Scientist: This site on a DUF3833 domain-containing protein from Vibrionaceae mixes aromatic and aliphatic side chains with charges and exposed backbone. How does a minibinder cover the greasy parts while satisfying the polar ones?

The target is: MYIPRTHINNSNQKMHMPLYWLLMIWMVLLLNGCTTSIDDYQNAEPKFDLFKFFDGKTQAWGMVQDYKGQQIRRFDVKLNGVISGNQLVLTEDFVFDDSQTQQRIWTITKQPDGHYLGTADDVIGEAVGYEKGNALNWLYVLAMDVNGSTYHINFDDWMFYQNNNQLFNIAKMKKWGFTVGTVTLFFQK

The starting binder is: RRRRRRRRVRLELESDDGEEYDIDAVKDEDGNVDVKIKQEDGSESEVRATPNDDGDYDVETTPDDDDDEITNTIALYVAIVVFGFFDEEEEDD

The two are predicted to dock like this:
């Protein structure tokens, strides 16, 4: 009678299985903790409303850092937003630390589900924006001139609503999956 | 007047997937960029980026690190972004 008892009731085998599963769960949690998504902010307060914040005049101050974190440029922005229906036209007038100026005009359309599509002259295709809680994430591609050549730079652009008058903006510039630099802005309404 | 300057940079890159690369790169006076890439597993690659007539770079890996898309991409990043986009020409403000 060889079958049932000694092969089935090895209690050492049962004692090892819970630990094995706990270790696997722990490892999965570590692997998933490396990035942020817009869904992480869905319950964050205060709730951001892109159109409401940029309706009318806003001012911003910003800087560009390179891949090493060194500041390479500073700028001021005067913004004016005009809402018509589901569309916001946002004019940005930049003044850089070398006194150069630039204007960008965003045309931003709010979709029925609440996400945003944006276009501008230096944007390739459309910018896509998702807003949850106090956060907005934009993904877009800019055409940028560098030493007479044009490069397409991917922006992973985040806005964090502070209050009715103040907004933080932090964008990573990426090329080929590597960080080219970072743009940081503070908006004051 | 001709500038006879080699520029050298050492940096660490992290990809979006979290892979880390140790980079040692030299740009010579002709604009050629030699990039030594060390990966986390200790493997090493050398990639040479040579300016071409189109305003881009031709890349060549030496010797036996199979033409790897990531190491060629790193060399282009170094040549274009590190030495080109953030190029600190020796013209003072």
């Amino acid at each position: 009678m060889y079958i049932p008892r000694t092969h089935i009731n090895n209690s050492n085998q049962k004692m090892h299985m819970p630990l094995y599963w706990l270790l696997m769960i722990w490892m999965v949690l570590l692997l998933n903790g490396c990035t942020t998504s817009i869904d992480d902010y869905q319950n964050a307060e205060p709730k951001f409303d892109l159109f409401k914040f940029f309706d009318g005049k806003t001012q911003a101050w910003g800087m560009v850092q390179d891949y090493k974190g060194q500041q390479i440029r500073r700028f001021d922005v005067k913004l004016n937003g005009v809402i018509s229906g589901n569309q916001l036209v946002l004019t940005e007038d930049f003044v850089f630390d070398d006194s150069q100026t630039q204007q960008r005009i965003w045309t931003i359309t709010k979709q029925p589900d609440g996400h945003y599509l944006g276009t501008a002259d230096d944007v390739i295709g459309e910018a896509v924006g998702y807003e949850k809680g106090n956060a907005l994430n934009w993904l877009y591609v800019l055409a940028m001139d560098v030493n007479g050549s044009t490069y397409h730079i991917n922006f992973d652009d985040w806005m964090f609503y502070q209050n009715n008058n103040q907004l933080f903006n932090i964008a990573k510039m990426k090329k080929w999956g590597f960080t080219v630099g970072t743009v940081t802005l503070f908006f004051q309404k | 007047r001709r500038r006879r300057r080699r520029r050298r940079v050492r940096l660490e890159l992290e990809s979006d997937d979290g892979e880390e690369y140790d980079i040692d790169a030299v740009k010579d006076e002709d604009g050629n960029v030699d990039v030594k890439i060390k990966q986390e597993d200790g493997s090493e690659s050398e990639v040479r980026a040579t300016p071409n007539d189109d305003g881009d770079y031709d890349v060549e890996t030496t010797p036996d690190d199979d033409d790897d898309e990531i190491t060629n991409t790193i060399a282009l990043y170094v040549a274009i972004v590190v030495f080109g986009f953030f190029d600190e020409e020796e013209e003072d403000d």

Colleague: It starts by laying its helix against target Y67, Y151, W176, F178 and V180, while its strands also touch F178 and a loop meets G177. All structures and outcomes here are computed, not measured.

Scientist: Each mutant is compared with the reference, the best binder so far. What does D16Y+I80V+G84Q+F86V do?

Colleague: It is a poorer predicted binder. In the reference, binder D16 forms a salt bridge with target K174 and a backbone hydrogen bond with G177, while I80 and F86 cover hydrophobic patches. A bulky loop residue or smaller helix side chains might disturb these, but the mutant's placement is too uncertain to tell.

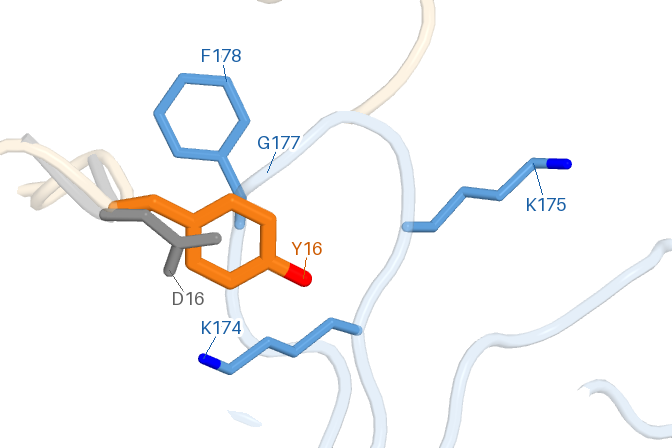
D16Y overlaid on the reference pose near target K174, G177 and F178, with the old side chain gray, the new orange and target residues blue. The close-ups each come from a single predicted structure, whose polar contacts are dashed; the description keeps to bonds found in a majority of the models.

Scientist: What about R10I+I80V+V81I?

Colleague: This mutant is predicted to bind far more tightly and becomes the reference. Binder V80 still meets target Y151 and W176, and the longer I81 reaches K175 as well as V180. Position 10 stays off the interface. The helix may fit better with its bulk redistributed, though no substitution is tested alone.

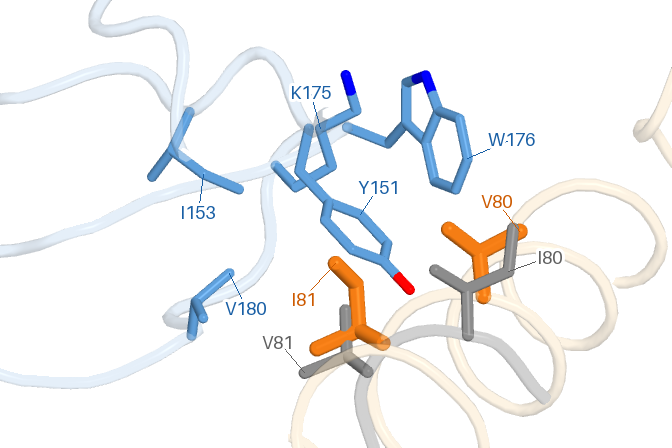
V81I and I80V beside target Y151, K175, W176 and V180.

Scientist: And T73N+Y77F?

Colleague: The pair is expected to enhance affinity and is carried forward. Binder N73 keeps the contact with target W176. Without its hydroxyl, residue 77 loses a hydrogen bond to the T179 backbone but touches Y67 and V180 alongside F178. Binder D16 trades its salt bridge for a hydrogen bond to T179, and G55 gains one to target S149. Phenylalanine plausibly suits these nonpolar surroundings.

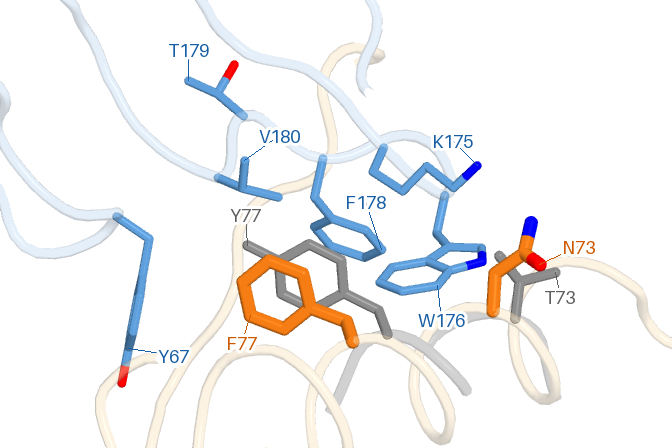
Y77F and T73N with target Y67, W176, F178, T179 and V180.

Scientist: How does V82W+F85M fare?

Colleague: It is predicted to bind much worse, so the reference stands. On the binder's helix, W82 touches target K68 in addition to Y67, while M85 loses the phenylalanine's contact with V146. The large indole may sit awkwardly, but the contacts don't establish that.

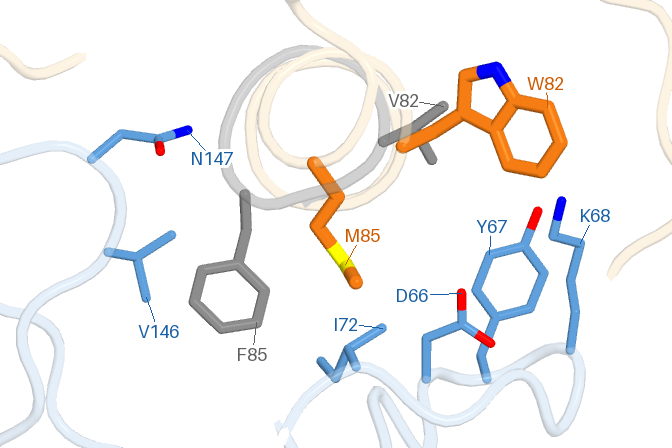
F85M and V82W near target Y67, K68 and V146.

Scientist: What happens with E14L+D16E?

Colleague: These are predicted to be tolerated, without gain, and aren't kept. Binder residue 14 only grazes target F178 either way. The longer E16 forms a salt bridge with K174 and retains the G177 backbone bond, but gives up hydrogen bonding to T179. Those changes may cancel.

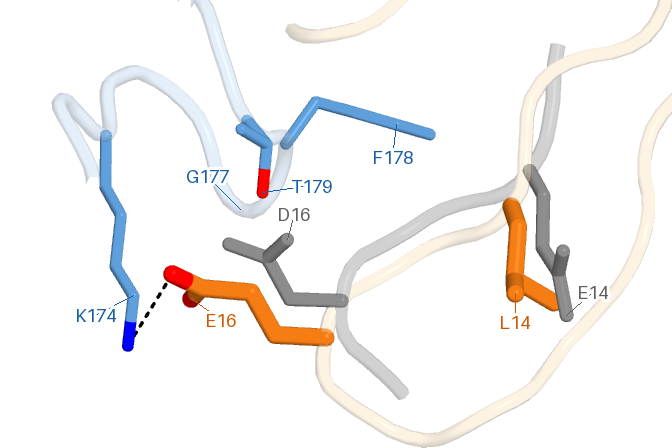
D16E and E14L by target K174, G177, F178 and T179.

Scientist: And N73P+F77Y?

Colleague: This is a far poorer predicted binder, with no reliable docked arrangement. In the reference, N73 touches target W176 and F77 lies among Y67, F178 and V180. Tyrosine occupied position 77 in earlier docked designs, so I suspect the proline, which lacks the amide hydrogen a helix normally uses.

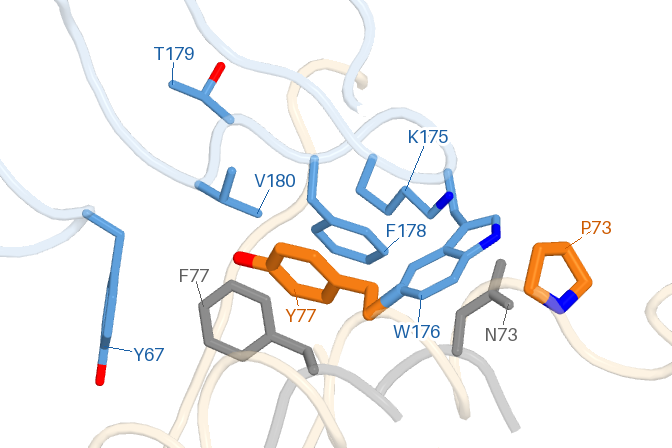
F77Y and N73P with target Y67, W176, F178 and V180.

Scientist: What comes of E14Q+G55S+L76I+V82K?

Colleague: It is expected to reduce affinity sharply, and the model cannot place it convincingly. The reference uses the G55 backbone to bond with target S149, L76 to touch W176, and V82 to touch Y67. Branching near the helix backbone at 76, or charge at 82, could spoil those nonpolar contacts.

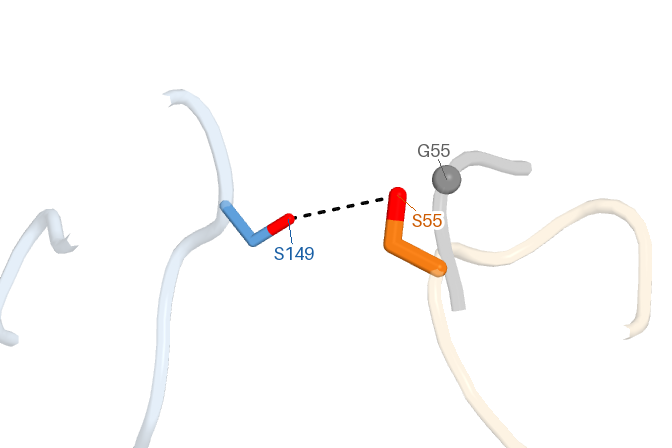
G55S next to target S149.

Scientist: How about L13G+D16E+I74M+F85I?

Colleague: That combination is predicted to be very damaging, and its pose is uncertain. Binder L13 and I74 both contact target F178 in the reference, and F85 meets V146. Since D16E appears in a tolerated mutant, the others are likelier causes. Glycine at 13 removes a hydrophobic side chain and may loosen the strand.

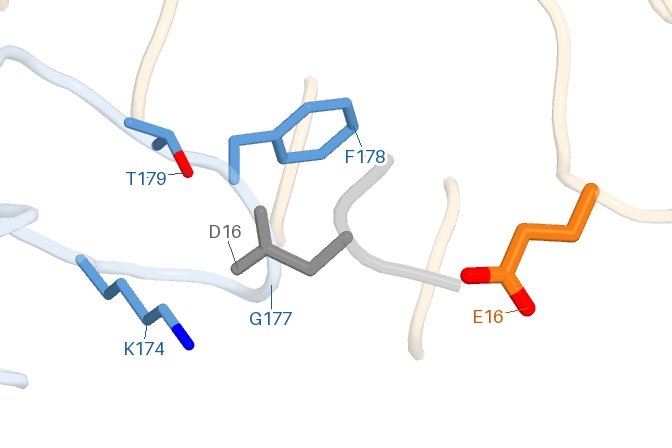
D16E superimposed on the reference pose near target K174, G177, F178 and T179.

Scientist: What does L11Y+F77L+F86Y do?

Colleague: It is predicted to bind far more weakly. Binder L77 keeps target F178 and V180 and touches W176, but loses Y67, which Y11 now contacts more fully from the first strand. Y86 loses the phenylalanine's contacts with target D66, Y67 and I72. Leucine may fill the space at 77 less well than a ring, although that isn't isolated.

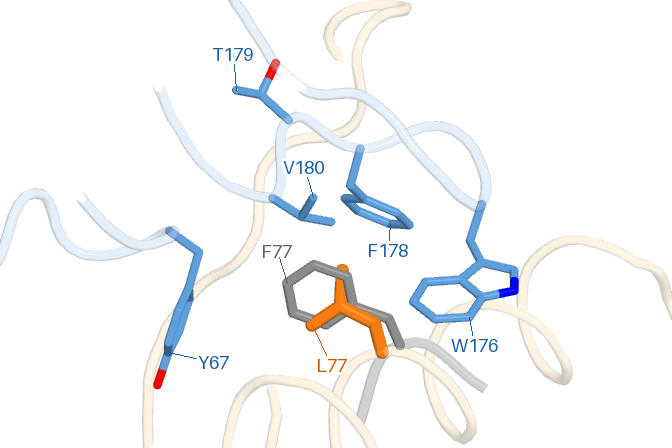
F77L among target Y67, W176, F178 and V180.

Scientist: And S15N+D16N+I74V+F86Y?

Colleague: This mutant is predicted to be advantageous and becomes the reference. Binder N15 and V74 maintain contact with target F178, and F77 gains W176. N16 retains the loop's hydrogen bonds and adds bonding to the G177 backbone, perhaps because an amide can donate where a carboxylate only accepts. Y86 again makes no lasting contact, so that patch appears dispensable here.

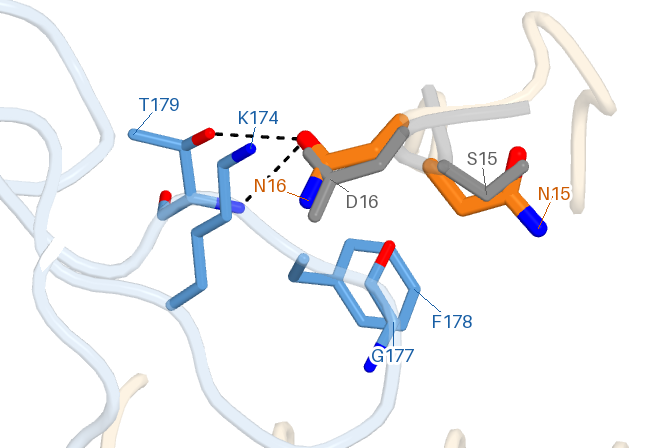
D16N and S15N beside target G177, F178 and T179.

Scientist: What about D66I+D92E in the binder?

Colleague: Predicted affinity is essentially unchanged, and the reference stays. Both are loop positions with no persistent target contact before or after.

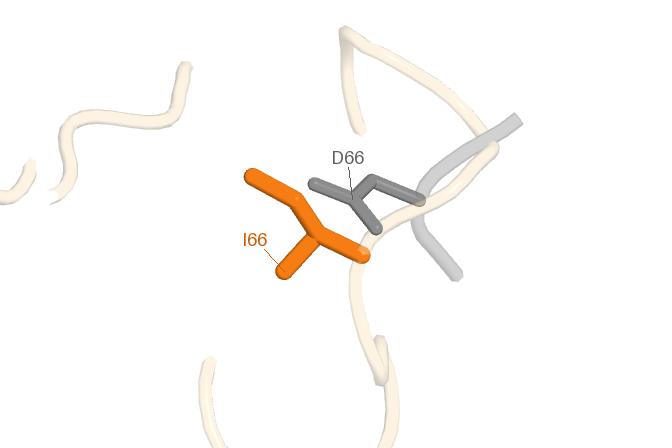
Binder D66I, with no target residue close enough to draw.

Scientist: And E29A+S43K+V59I?

Colleague: It is predicted to bind about as well and isn't adopted. These binder loop and strand positions stay off the interface, which probably explains why shifting their charge or size matters little.

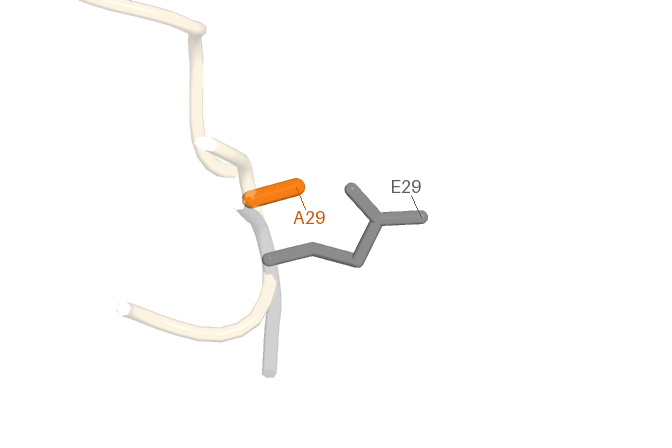
E29A, with no target residue near enough to show.

Scientist: How does G55Y+F85K fare?

Colleague: It is expected to leave affinity about level, so the reference holds. Binder Y55 preserves the backbone bond to target S149 and adds contact there. Where F85 only brushed target D66, K85 forms a salt bridge with it and a hydrogen bond to Q70. Repulsion from nearby target K68 may offset those gains.

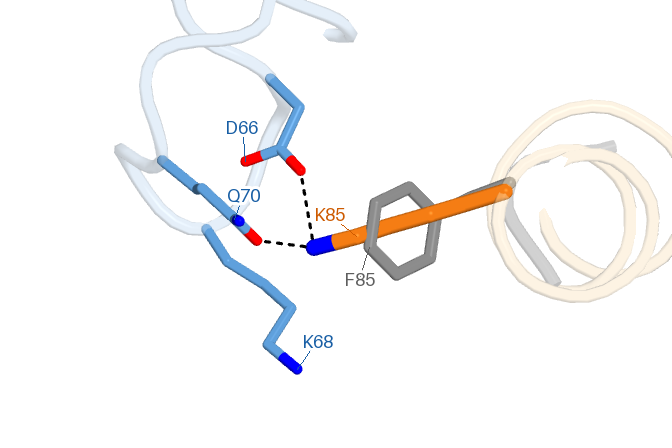
F85K with target D66, K68 and Q70.

Scientist: What happens with E14D+V74G+Y86A?

Colleague: Binding is predicted to be much weaker, with no trustworthy pose. Binder E14 and Y86 have little or no target contact in the reference, whereas V74 rests against target F178. Glycine there is the likeliest cause, since it removes that side chain and tends to destabilize helices.

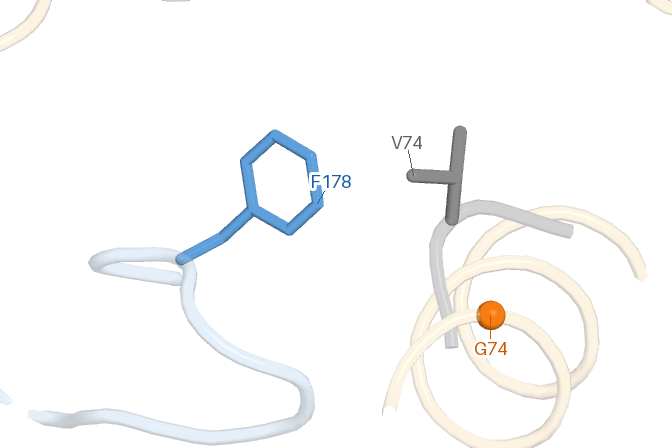
V74G overlaid on the reference pose beside target F178.

Scientist: And L76I+F77V?

Colleague: The pair is predicted to be severely damaging, leaving the placement unresolved. In the reference, L76 touches target W176, while F77 spans Y67, W176, F178 and V180. Valine probably cannot cover that surface. L76I also appears in another much poorer mutant, so it may share the blame.

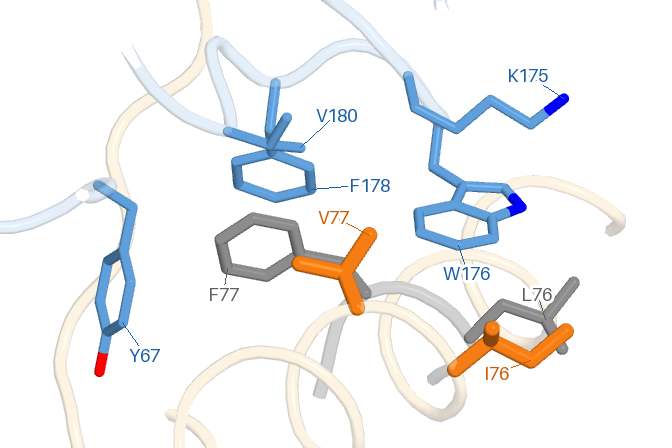
F77V and L76I laid onto the reference pose near target Y67, W176, F178 and V180.

Scientist: Which design comes out best?

Colleague: The one carrying R10I+S15N+D16N+T73N+I74V+Y77F+I80V+V81I+F86Y. It is predicted to bind far better than the start, with a confidently modelled interface.

Its sequence is: RRRRRRRRVILELENNDGEEYDIDAVKDEDGNVDVKIKQEDGSESEVRATPNDDGDYDVETTPDDDDDEITNNVALFVAVIVFGFYDEEEEDD

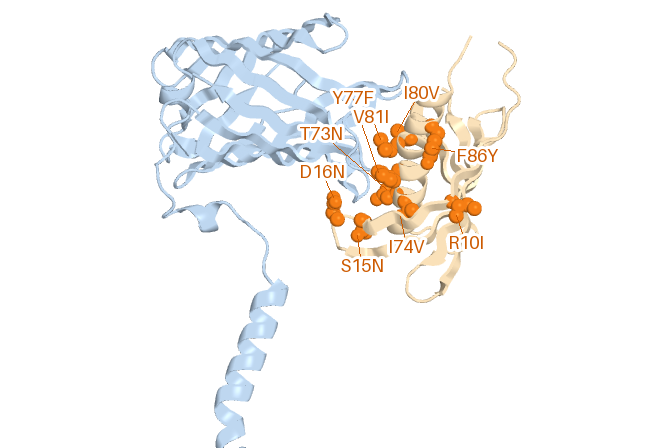
The final complex, with the target pale blue, the binder pale orange and side chains that differ from the start as orange spheres.

Scientist: So what does this target want?

Colleague: The predictions favor hydrophobic cover for target Y67, W176, F178 and V180. On the binder, that means phenylalanine at 77, surrounded by aliphatic V74, L76, V80, I81 and V82, with L13 and Y21 also meeting F178. Small polar residues fit at 15 and 73. They also favor an asparagine at 16 that hydrogen-bonds to target G177 and T179, while added salt bridges bring no evident gain.

Although the substitutions are tested only in groups, the predictions argue against glycine at binder 13 or 74, proline at 73, isoleucine at 76, smaller side chains at 77, and great bulk or charge at 82.